Side-chain replacements in a nanobody against a Pseudoalteromonas phage protein

The target is a phage protein from Pseudoalteromonas, or possibly one domain of it: MADINKLVNNIKTIVKDNQIPLNKLMTPDFISSHTKYNDFDSLLAGGGFEITDEKQFNLFPSNDWEAYITRQTQFISWREMRMRAMVIYVGYQITLDD

The starting nanobody, numbered sequentially rather than by an antibody scheme, is: QVQLVESGGGLVQAGGSLRLSCTASGRSFSEYLMAWFRQAPGKERDRVSAIGGRGSLKWYHDSVKGRFTISRDNAKNTVYLQMNSLKPEDTAVYYCAARDDSALSISDDYGYWGQGTQVTVSS

Folding the sequences together gives this model.
């Protein structure tokens, strides 16, 4: 039986923690399913990119990155890619707690 | 209106190092993606490195990766290019350039350019 209260609390926790680390969102399975690369580090290196501050990058990823993502994936933006990964991540959290 | 002034170029022996600086006049420096380009005689101008407005994302051309490091100091309106292990192939005029990092421009057109600084690497 699904516990609706537990589901709601899990979603509230995920939303409250709004800063899910990139290594939890951009898993090897997700990256290899949507790009020619095996993992997120390879995606970065393949384009010549280096992230030096993940929190600032998440807030302001630069339009160089946006152009790279739209070329390397079927997503129309980095935001769409992150939202897709978020949906998958949340799905696993709900499943694991059940 | 933004004006860009490069400095730090010069003559250096192969294997040596130079540090380029580019100082911007004007406001909102942190809103600009800053880039270094270089152009050797008879060649096209190529982007060497770039840094996002907040400094959280850097980009390097394959020919300089591991040898060059870009950085910025937004309090001083300055972007730097540390060039190590220089090769004669790095000889070029180096230009600082800026474009709006917050725009949804897909174009790689840069709106502001410096005058350039000569870097010459002797063998």

All structures and effects described here come from computation, and none has been measured.

The first candidate carries R99S/D100E in CDR3. R99 forms a salt bridge with target D64 and a hydrogen bond with target N63, which the backbone of D100 also bonds. Predicted affinity decreases sharply, and no reliable binding mode emerges. Serine cannot supply the salt bridge, a plausible cause, although the two replacements are not separated.

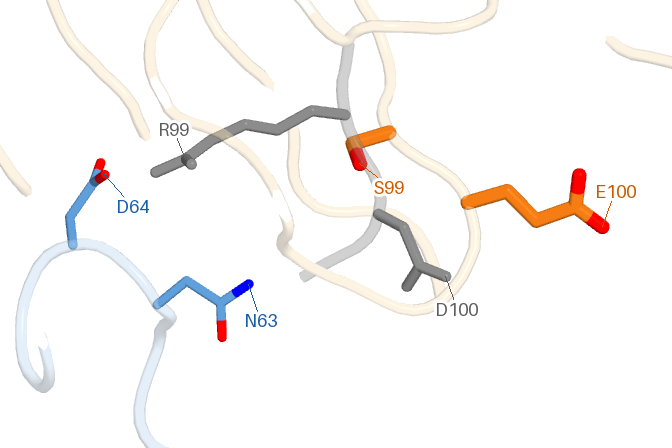
R99S/D100E near target N63 and D64, with old side chains in gray, new ones in orange and target residues in blue. Here and below, any dashes link polar atoms that lie close in one sampled model; the text goes by what most predictions agree on, which may be fewer bonds.

The next replacement, A103P, alters a CDR3 alanine that only grazes target N63. Predicted affinity increases, and this candidate becomes the template. The proline rests against target E66, and its ring may also stiffen the loop in a shape suited to this surface.

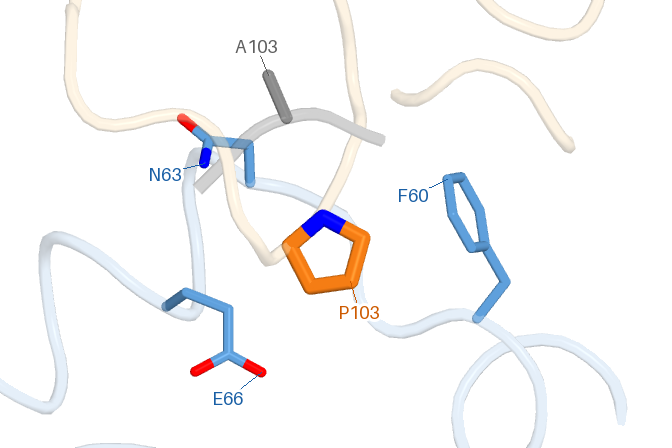
A103P with target F60, N63 and E66, the old binder laid onto the new pose.

D101G removes a CDR3 side chain that lies against target F60 and S62, at a position that hydrogen-bonds to S62 and the N63 backbone. The result is a large predicted loss, with no dependable placement of the binder. Glycine probably both forfeits the side-chain bonds and loosens the loop.

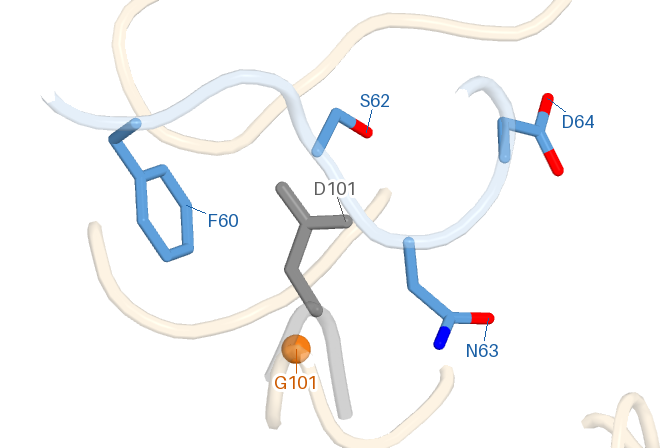
D101G with target F60, S62, N63 and D64, the variant laid onto the earlier pose.

In CDR2, L57K replaces a leucine nestled against target F49, F57, S62 and W65. By the model, this candidate is far less likely to bind, and its position is unresolved. Burying a charge among aromatic rings is presumably costly.

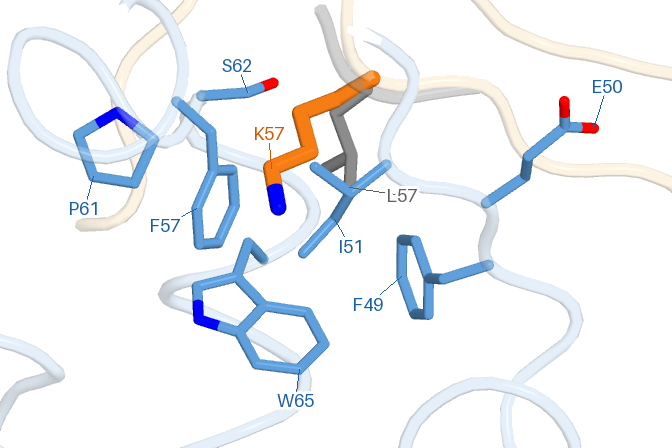
L57K with target F49, F57, W65 and neighbors, the variant laid onto the earlier pose.

G52T/D100H changes a CDR2 glycine and a CDR3 aspartate, which in the template only brush target S62 and N63, respectively. The pair is expected to hurt considerably. T52 of the binder still just reaches S62, and H100 makes no stable contact. Binder L57 gains a contact with target I51, but L33 leaves target D64, and D101 loses hydrogen bonds to S62 and the N63 backbone. Either replacement may be displacing neighboring residues.

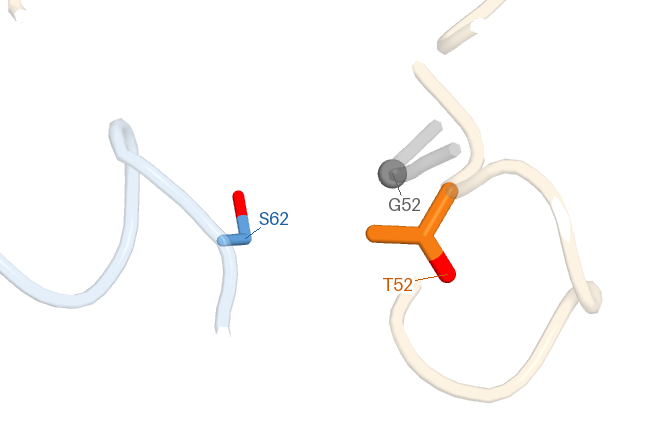
G52T beside target S62.

S56I/L57M alters adjacent CDR2 residues. S56 bonds through its backbone to target T52 and lies against D53, Q56 and F57, while L57 occupies the aromatic patch. Predicted affinity falls steeply, and the model settles on no clear complex. Both new side chains are hydrophobic, so poor shape is a possible explanation, though either could be responsible.

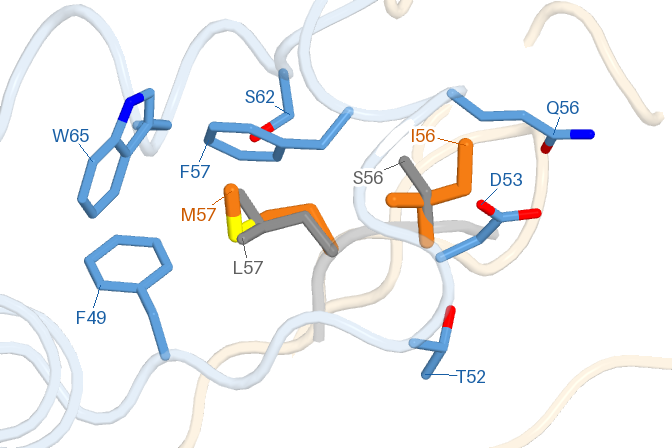
S56I/L57M with target F49, T52, D53, Q56, F57, S62 and W65.

S105D places a carboxylate at a CDR3 position that has only slight contact with target N63. Predicted affinity is essentially unchanged, and the template is kept. D105 gains a backbone hydrogen bond to N63, which apparently brings no net benefit here.

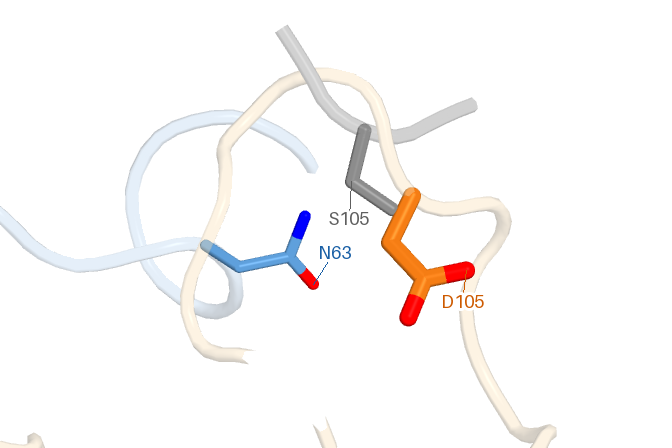
S105D beside target N63.

S56I now appears alone, replacing the serine that sits against target T52, D53, Q56 and F57. A large predicted loss follows, with no trustworthy pose. Isoleucine is thus sufficient for the loss, probably because its branched bulk crowds a place where the two backbones must approach closely.

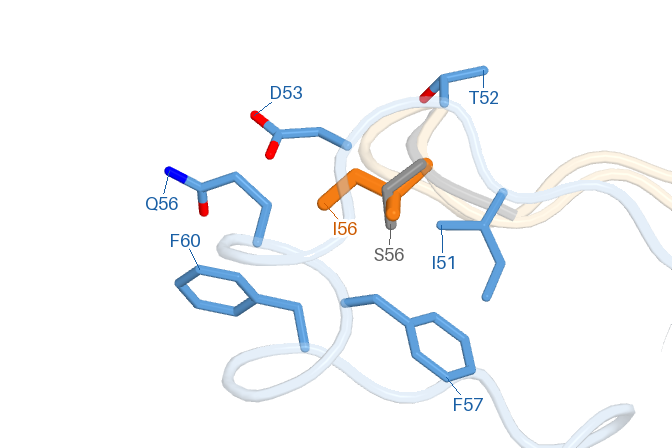
S56I with target I51, T52, D53, Q56, F57 and F60.

W59L concerns a CDR2 tryptophan that covers target G48 and F49 and hydrogen-bonds to the backbone of G47. The candidate is much less likely to bind, by the model, which cannot place it with confidence. Leucine lacks both the broad ring and its NH donor, and either may matter.

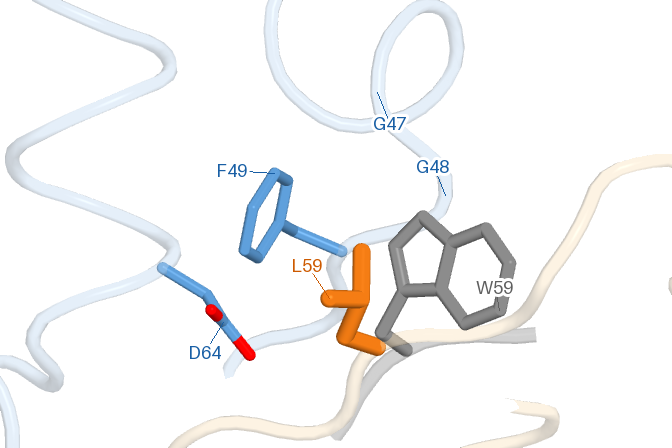
W59L with target G47, G48, F49 and D64.

L33R/K58R spans two loops. L33 in CDR1 touches target D64, while K58 in CDR2 pairs its backbone with target E50 and leans on T52. Predicted affinity decreases greatly, and no convincing complex forms. Although arginine could complement these acidic residues, it may be too large at one site or both.

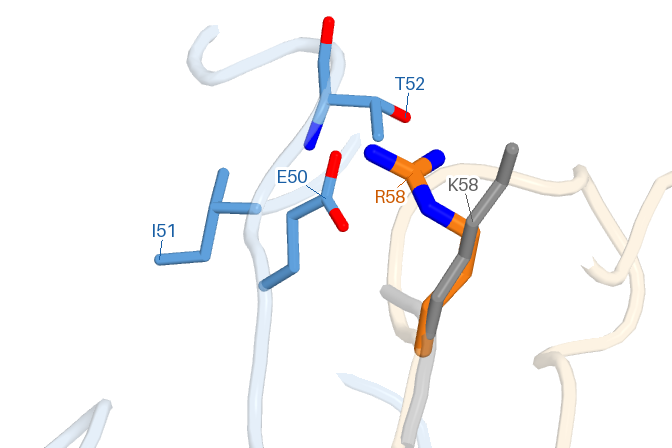
K58R with target E50, I51 and T52, the variant laid onto the earlier pose.

L33P/S105G replaces the leucine next to target D64 and the serine at the edge of target N63. This combination is expected to hurt badly, and the binding mode is uncertain. Proline could distort CDR1 and glycine could loosen CDR3, but their shares cannot be assigned.

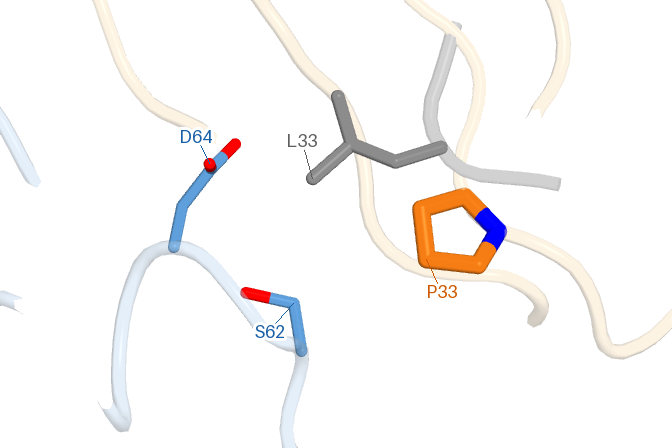
L33P with target S62 and D64.

L57Q puts a neutral amide in place of the leucine that contacts target F49, F57, S62 and W65. The predicted loss is large. The binder adopts a different pose, in which Q57 meets target K55 and L59, suggesting that even an uncharged polar group suits the aromatic patch poorly.

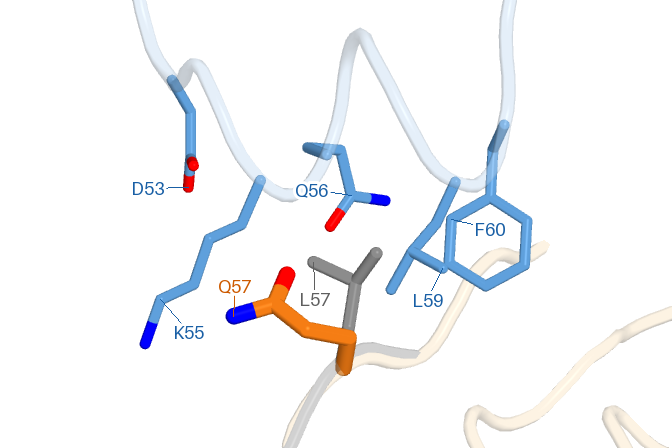
L57Q with target D53, K55, Q56, L59 and F60, the old binder laid onto the new pose.

L33H changes only the CDR1 leucine that touches target D64. Predicted affinity drops markedly, leaving no well-defined pose. That contact alone does not explain so large an effect; leucine may also support the surrounding binder loops.

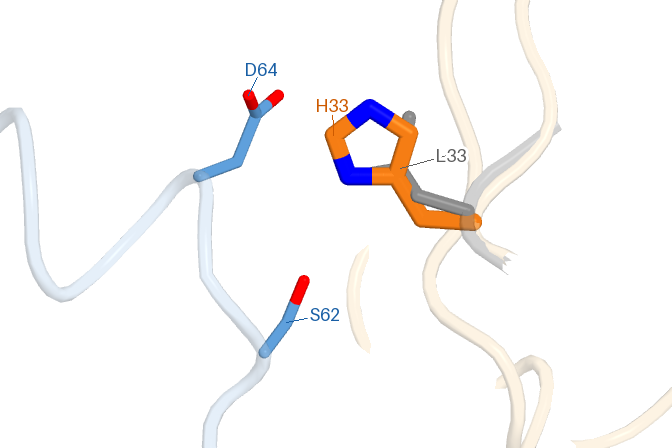
L33H with target S62 and D64, the variant laid onto the earlier pose.

S56A/S105Q combines a replacement at the serine against target T52, D53, Q56 and F57 with one at the serine skimming N63. The pair is expected to help, and it joins A103P in the template. A56 retains the packing and the backbone pairing with T52, though a second bond to T52 disappears. Q105 bonds to N63 through its backbone, and binder I106 now rests on target E66 and A67. Since S105D made a similar bond without benefit, the I106 contacts or the fit of alanine may matter more, but neither replacement can be credited alone.

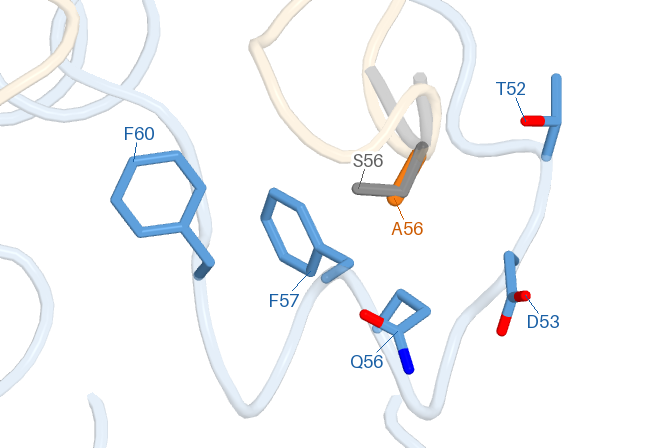
S56A with target T52, D53, Q56, F57 and F60.

On this template, L57F introduces a ring where leucine meets target F49, F57, S62 and W65. The model finds binding far less likely and gives no secure pose. Hydrophobicity alone seems insufficient, as the patch probably requires leucine's size and shape as well.

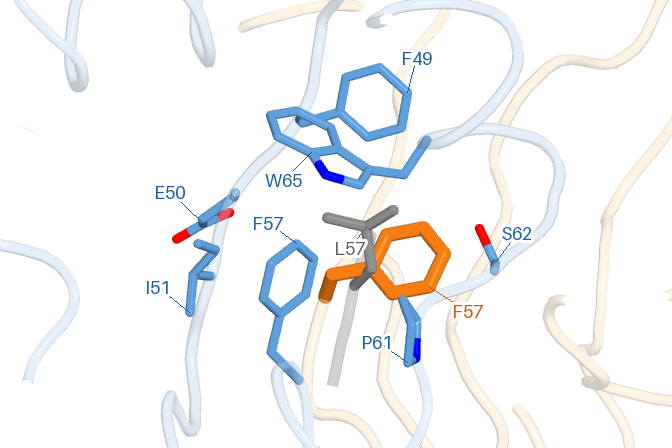
L57F with target F49, E50, I51, F57, P61, S62 and W65.

L57Y/R99S replaces that same leucine together with the arginine that engages target N63 and D64. Predicted affinity decreases strongly, and the complex is unresolved. Tyrosine may fit as poorly as phenylalanine, and serine cannot form the salt bridge, so either could account for this.

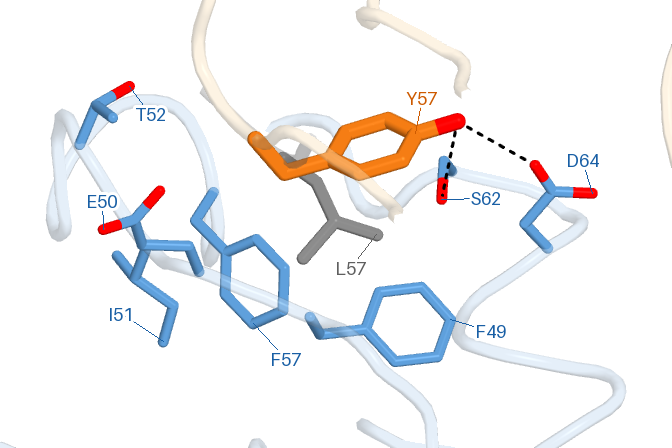
L57Y with target F49, E50, I51, T52, F57, S62 and D64.

G55I/D101F alters a CDR2 glycine whose backbone bonds to target T52 and the aspartate that bonds to target S62 and N63. A large predicted loss results, without a credible pose. Phenylalanine, like glycine at position 101, offers no side-chain hydrogen bonds, and isoleucine may strain the CDR2 turn; the two effects are not distinguished.

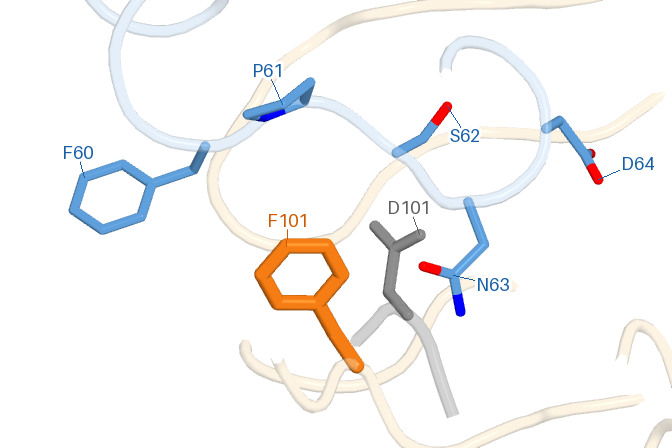
D101F with target F60, P61, S62, N63 and D64.

The best design overall carries S56A/A103P/S105Q. It has a confidently modelled interface and is predicted to bind far better than the starting nanobody. Its sequence is: QVQLVESGGGLVQAGGSLRLSCTASGRSFSEYLMAWFRQAPGKERDRVSAIGGRGALKWYHDSVKGRFTISRDNAKNTVYLQMNSLKPEDTAVYYCAARDDSPLQISDDYGYWGQGTQVTVSS

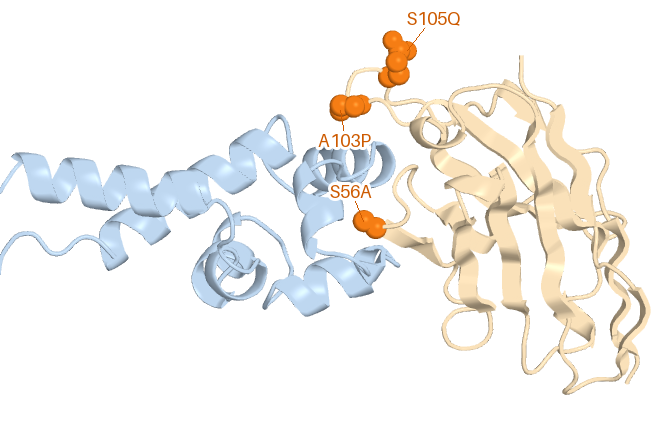
The final complex, with the target in pale blue, the binder in pale orange and the side chains that differ from the start as orange spheres.

Taken together, the predictions favor a binder that holds two neighboring parts of this target. At the first, binder residues G55, A56, K58 and Y60 form backbone hydrogen bonds along target T52, E50 and G48. Position 56 suits a small side chain, alanine or serine, rather than isoleucine. Position 57 favors leucine against target F49, F57 and W65, where charged, polar and aromatic replacements all bring predicted losses. Position 59 favors tryptophan, which can both cover G48 and F49 and bond to G47.

At the second part, target S62 to D64, the modelled interface is largely polar. D101 supplies hydrogen bonds that appear important, L33 is favored over histidine, and R99 and framework R47 form salt bridges with D64, although R99 is never replaced alone and R47 is untested. Predicted gains accompany proline at 103 and, together with A56, glutamine at 105. Both steps bring CDR3 against target E66, though in the final design it is I106 that holds this contact. The predictions therefore favor refining this edge of the interface while avoiding added bulk at 56 and 57, a smaller side chain at 59, and the removal of polar groups facing S62 to D64.